Mutating a minibinder against a DUF4440 domain-containing protein

The target is a DUF4440 domain-containing protein from Gammaproteobacteria.

Target sequence: MDILIEQEKALHQPGVRKNGEEIHRLLHPEFVEVGKSGVTYNFEDMLKNMEQEPDTQPPVHSQDFVCMTLKPSVQMLLYKTALINEQGEYFDHAKRSSIWMFTGEGWQLVYHQGTLCEAFEVTQ

Starting binder: SVEDMTEEELIEELLKKYKEVAKKNGSTPTEAQIEAMRKAFRRLIKELGKEKAYKYAPYLFKPRI

Predicted structure:
């Protein structure tokens, strides 16, 4: 599902994260994230956190996307990320899962979870 | 300054910040969660050094969709 991978990557972009209209379009109102630290964030927590993010942030590298069809209207993405610092060093390696739901108008992210993992070979 | 801190002093400061974020989100970290984050902060210091670890460690306890 190339559209879901595109939307997932869009959510990593500072321009999208700072755009409340885009966040309302892409995130389901009942959205939940369980973070790498074990902290849980709801939709409102996401808006507050994204608003407070600095203007400059480490870029997100993503790879190894797998899309699992749970139902035609419910798709699960699995993939890996790492952040890139100003010196081009990769850090904060994680495995991630997302559940996207089709709402009749478009796909909205309903669940995200990240888990710290060992460094992996960066591709692509 | 971060360079004047020992690694253990830096890790304790980062754990304080983590606990503050968790509290703001209605959570109290367990001892197991604290130890997992301690290991993650220590790894980050090893990978990047103290200055960069201080700068980037908050990404370990922020939402990152």

All structures and binding effects described here are computed rather than measured.

Problem 1. Binder Leu44 rests on target Phe91, and binder loop residue Pro63 on target Tyr41, Met46 and Asn49. What happens to binding with Leu44Tyr/Pro63Trp?

Solution. Predicted binding decreases sharply. Tyr44 adds a hydrogen bond to target Asp92, but the binder shifts and Trp63 lies against target Lys36. Tryptophan may be too bulky for proline's site, though either mutation could contribute.

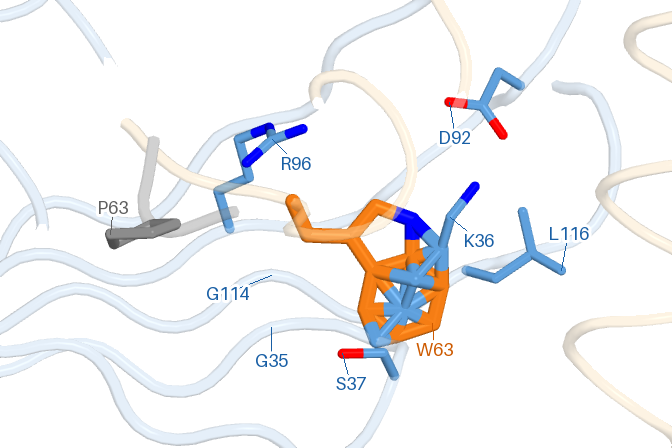
Pro63Trp near target Lys36 and Arg96, with the old binder overlaid on the new pose (old side chain gray, new orange, target blue). These views use one predicted model apiece and draw its polar contacts as dashes; the text goes by what most predictions agree on, which may be fewer bonds.

Problem 2. Gln33, in binder helix 2, grazes target Ser37 and Gly38. Were the binder to carry Gln33Glu, how would it fare?

Solution. Likely worse than the starting design. Glu33 remains peripheral, and binder Arg64 loses its salt bridge to target Glu53. A partnerless charge beside the interface may be costly.

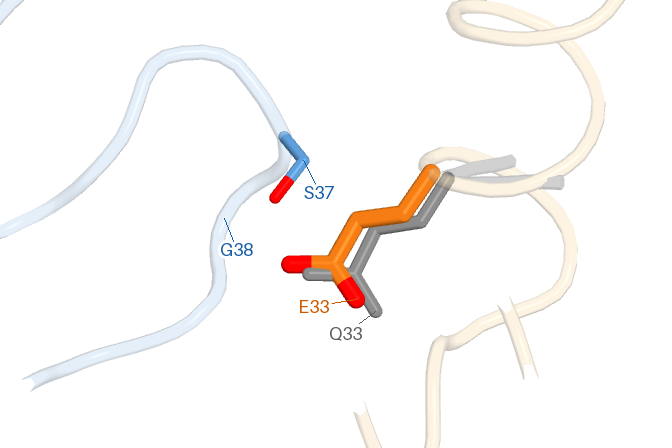
Gln33Glu beside target Ser37 and Gly38.

Problem 3. Tyr18, in binder helix 1, touches target Ser37 and hydrogen-bonds to its backbone; binder loop residue Lys62 skims target Glu33 and Tyr41. How would binding shift with Tyr18Leu/Lys62Arg?

Solution. It is predicted to weaken. Leu18 still touches Ser37 but has no hydroxyl for the bond. Arg62 engages target Glu53 and Gln57 while binder Arg64 loses those bonds, so the exchange probably adds little.

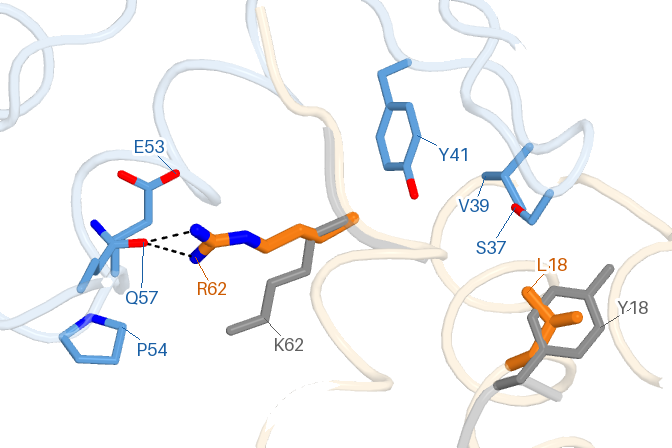
Tyr18Leu/Lys62Arg with target Ser37, Glu53 and Gln57.

Problem 4. Leu60, in binder helix 3, lies against target Leu116. Does Leu60Val push affinity up or down?

Solution. Down, by prediction. Val60 still reaches Leu116, but binder Pro63 leaves target Asn49. Shorter, beta-branched valine may suit the helix less well and disturb the following loop.

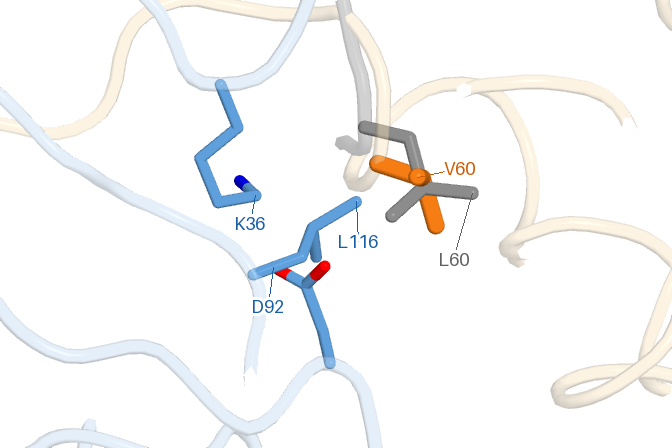
Leu60Val among target Lys36, Asp92 and Leu116.

Problem 5. Met37, in binder helix 2, contacts target Ser37. Is there any binding benefit from Met37Ser?

Solution. None: it is a large predicted liability, and no reliable bound arrangement emerges. Small, polar serine presumably cannot replace methionine's packing against the target or within the binder.

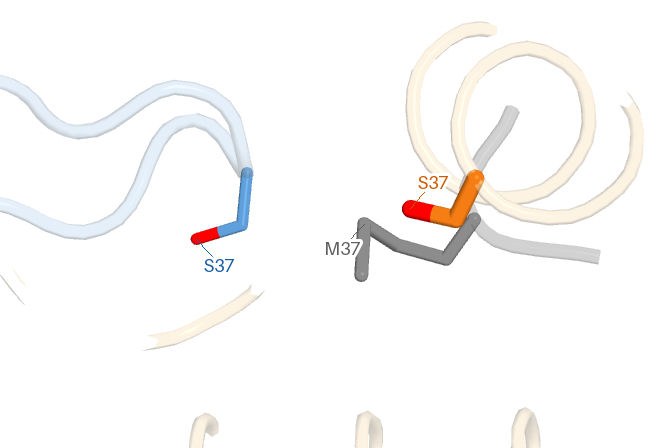
Met37Ser beside target Ser37.

Problem 6. Val21, in binder helix 1, brushes target Tyr41; binder loop residue Ser27 has no consistent partner. What happens to binding with Val21Ala/Ser27Ala?

Solution. Predicted binding increases, and both mutations carry forward. Ala21 has no lasting target contact, while Ala27 meets target Val39, plausibly a good nonpolar match. Binder Asn25 leaves Val39 and hydrogen-bonds to target Asn49, and binder Gln33 bonds to target Gly38's backbone. Neither mutation can take sole credit.

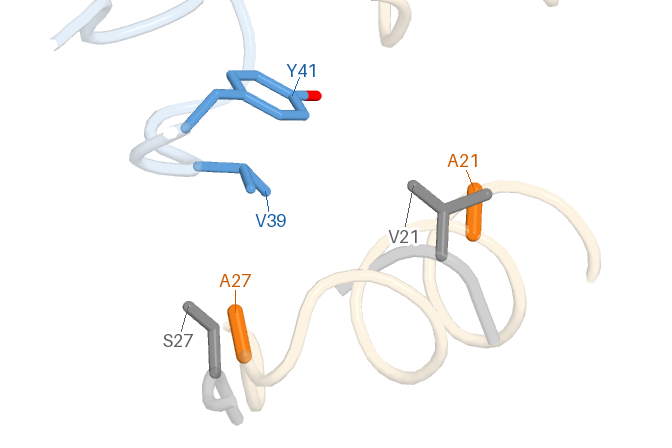
Val21Ala/Ser27Ala with target Val39 and Tyr41.

Problem 7. Binder Asn25 now touches target Tyr41 and bonds to Asn49; binder Pro63 contacts both, plus target Met46. How would Asn25Gln/Pro63Val fare against the best design so far?

Solution. Likely far worse. The binder cannot be placed with confidence, so no contacts explain the result. Losing proline's rigid ring may loosen the terminal loop.

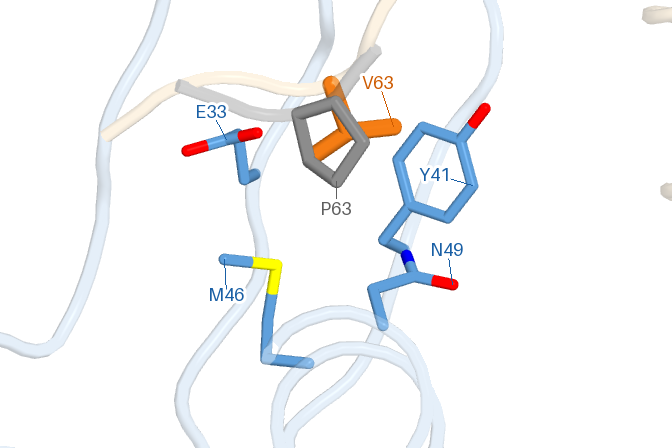
Pro63Val near target Tyr41, Met46 and Asn49.

Problem 8. Binder Asn25 engages target Tyr41 and Asn49, while Glu47, in binder helix 2, lacks a stable contact. How would binding shift with Asn25Gln/Glu47Gln?

Solution. It is predicted to stay about the same, and the pair is not kept. Gln25 touches target Val39 and Tyr41 and bonds to Asp45 instead of Asn49. Gln47 hydrogen-bonds to target Tyr90's backbone, while binder Gln33 loses its bond. Gains and losses may cancel.

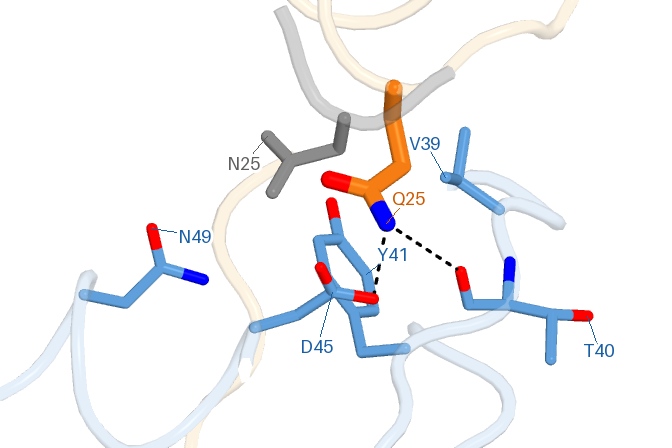
Asn25Gln among target Val39, Tyr41, Asp45 and Asn49.

Problem 9. Binder Tyr18 and Asn25 hydrogen-bond to target Ser37 and Asn49, respectively. Does Tyr18Leu/Asn25Thr push affinity up or down?

Solution. Far down, in a prediction that yields no dependable complex. Replacing both hydrogen-bonding side chains may leave helix 1 poorly anchored.

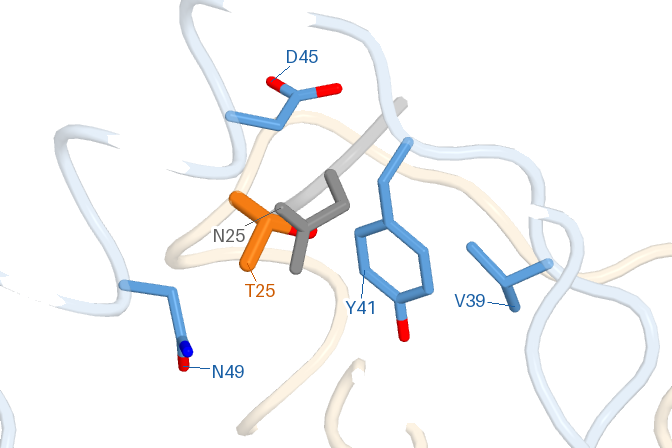
Asn25Thr near target Tyr41 and Asn49.

Problem 10. Binder Glu47 has no regular partner on the target. Is there any benefit from Glu47Gln alone?

Solution. Yes, a predicted benefit, and the mutation is kept. Gln47 again bonds to target Tyr90's backbone, probably because its amide can donate a hydrogen bond where a carboxylate cannot. This suggests that Asn25Gln offsets the gain in design 8.

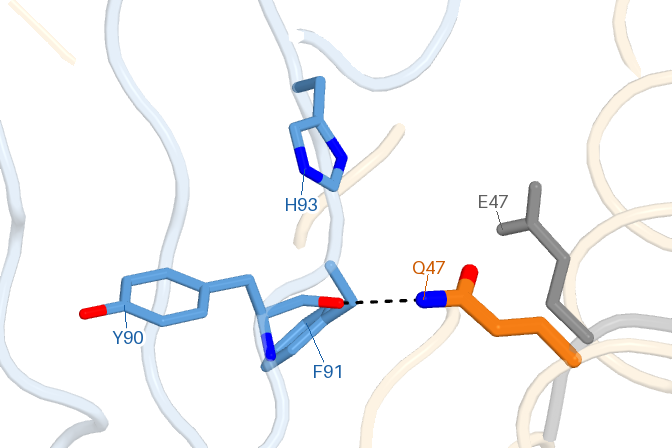
Glu47Gln beside target Tyr90, Phe91 and His93.

Problem 11. Binder Asn25 and Pro63 both contact target Tyr41 and Asn49; the proline also meets target Met46 and bonds through its backbone to target Arg17. What happens with Asn25Gln/Pro63Phe?

Solution. Computed binding decreases greatly. Gln25 touches target Val39 and Tyr41 without the Asn49 bond, Phe63 makes only glancing contacts, and binder Phe61 loses its backbone bond to Tyr41. The aromatic ring seems not to fit proline's site, although Gln25 may share the blame.

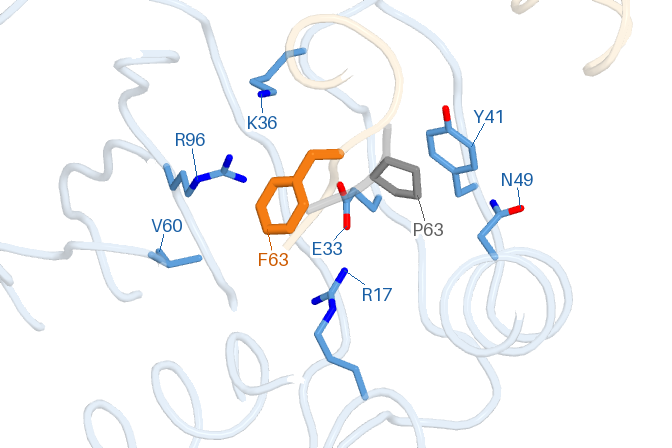
Pro63Phe with target Arg17, Lys36, Tyr41 and Arg96.

Problem 12. Ala40, in binder helix 2, scarcely reaches target Leu116; Tyr56, in helix 3, nestles against target Pro58, Asn85 and Phe91. How would a binder carrying Ala40Leu/Tyr56Phe fare?

Solution. Likely far worse than the best design so far. Leu40 presses on Leu116, but Phe56 retains only Phe91, and binder Leu44 and Gln47 lose their contacts with target Phe91 and Tyr90. The added bulk, the missing hydroxyl or both may unseat this patch.

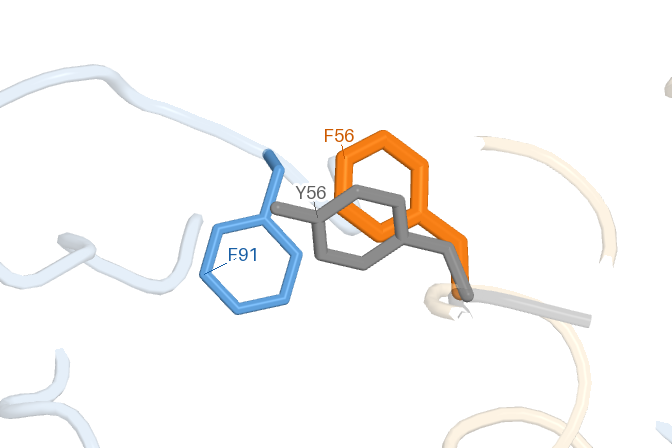
Tyr56Phe beside target Phe91, with the old binder overlaid on the new pose.

Problem 13. Binder Asn25 contacts target Tyr41 and Asn49, and Phe61, ending binder helix 3, bonds through its backbone to Tyr41. How would binding shift with Asn25Gln/Phe61Leu?

Solution. It is expected to weaken. Leu61 preserves the backbone bond, but Gln25 gives up Asn49 and touches target Val39, which binder Ala27 leaves. The longer amide may crowd that spot; leucine's share is unclear.

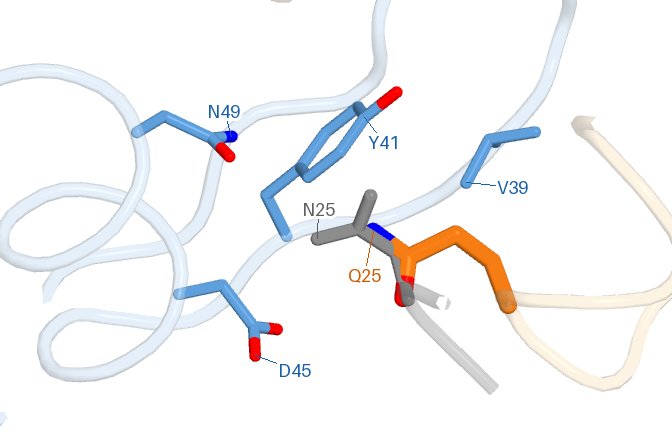
Asn25Gln near target Val39, Tyr41 and Asn49.

Problem 14. Binder Gln33 lightly touches target Ser37 and Gly38. In the best design so far, does Gln33Glu push affinity up or down?

Solution. Down again, as modelled. Glu33 makes the same faint contacts, while the binder loses hydrogen bonds to target Asn49, Arg17 and Gln57. The repeat suggests that negative charge suits this position poorly.

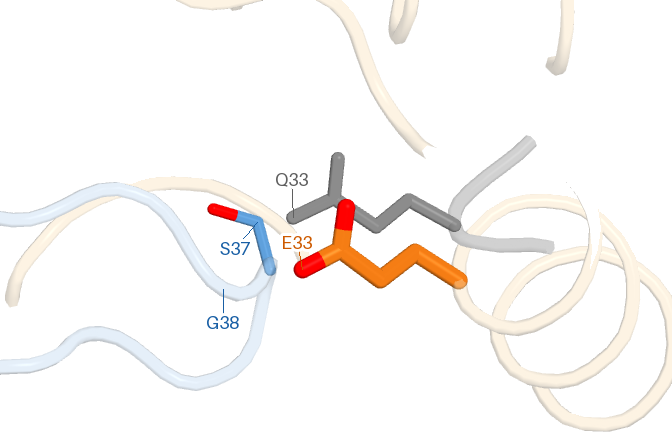
Gln33Glu with target Ser37 and Gly38.

Problem 15. Binder Ala27 rests on target Val39, and binder Pro63 engages target Arg17, Tyr41, Met46 and Asn49. Is there any benefit from Ala27Gly/Pro63Val?

Solution. None: the predicted loss is large. Gly27, lacking a methyl group, loses Val39, and Val63 keeps only Tyr41 and Met46. Both mutations probably make their loops more flexible and costlier to order.

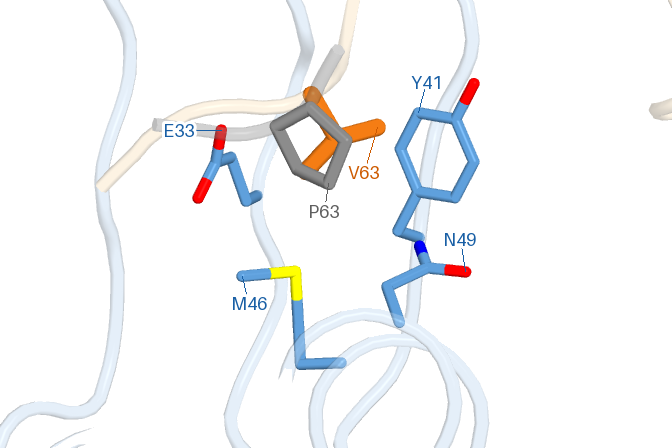
Pro63Val among target Tyr41, Met46 and Asn49.

Problem 16. Lys46, in binder helix 2, makes no sustained target contact, and binder Lys62 grazes target Tyr41 and Pro54. What happens to binding with Lys46Arg/Lys62Thr?

Solution. Predicted binding increases, and both mutations are kept. Their own contacts do not explain why: Arg46 has no steady partner and Thr62 only brushes Tyr41. The benefit may be indirect, since binder Lys52, Leu60 and Arg64 gain contacts with target Gln87, Leu116 and Arg96, respectively.

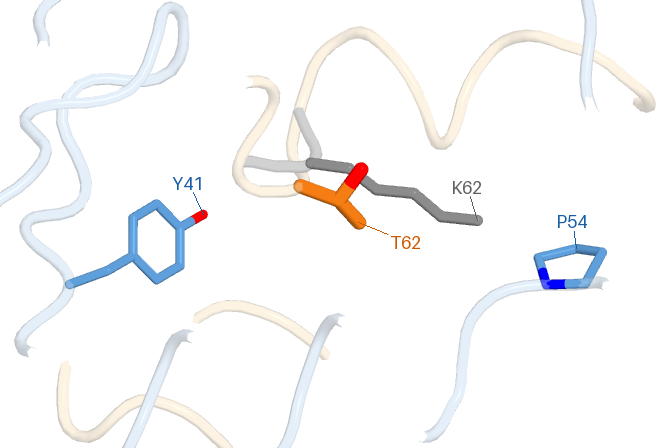
Lys62Thr beside target Tyr41 and Pro54.

The best design overall carries Val21Ala/Ser27Ala/Lys46Arg/Glu47Gln/Lys62Thr. Its interface is modelled with confidence, and it is predicted to bind far better than the starting design.

Final sequence: SVEDMTEEELIEELLKKYKEAAKKNGATPTEAQIEAMRKAFRRLIRQLGKEKAYKYAPYLFTPRI

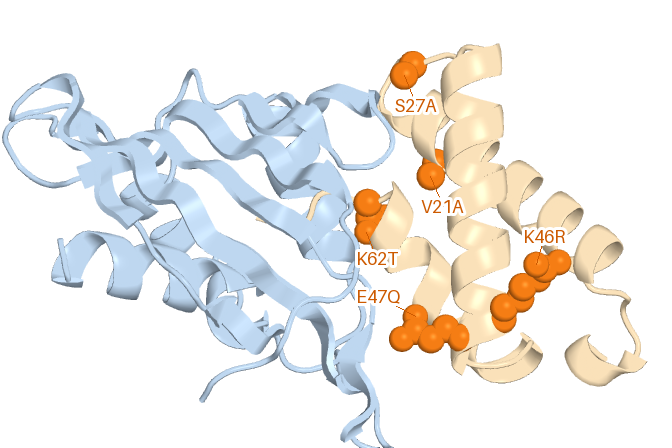
The final complex, with the target pale blue, the binder pale orange and the mutated side chains as orange spheres.

The predictions favor a binder whose terminal loop lies closely against the target. Binder Pro63 sits on target Tyr41, Met46 and Asn49, binder Arg64 pairs with target Glu53, and the binder's nonpolar Ile65 meets target Leu11, Leu109 and His112. Every design replacing Pro63 fares far worse, although each also carries a second mutation.

Along target Ser37 to Tyr41, they favor hydrogen-bonding Tyr18 and Asn25, neutral Gln33, long Met37 and small Ala27 (introduced with Ala21) on the binder. Around target Phe91, binder Leu44, Leu48 and Tyr56 supply hydrophobic packing, while Gln47, the only mutation shown to help alone, offers an amide to target Tyr90's backbone. Binder Lys52 and Lys55 complement target Glu89 and Glu86, and leucine is preferred to valine at binder position 60, against target Leu116.

The predictions argue against glutamate at binder position 33, serine at 37 and lengthening Asn25. Less certainly, because the mutations come in pairs, they also argue against removing the hydroxyl-bearing tyrosines at 18 and 56 or adding bulk at 40.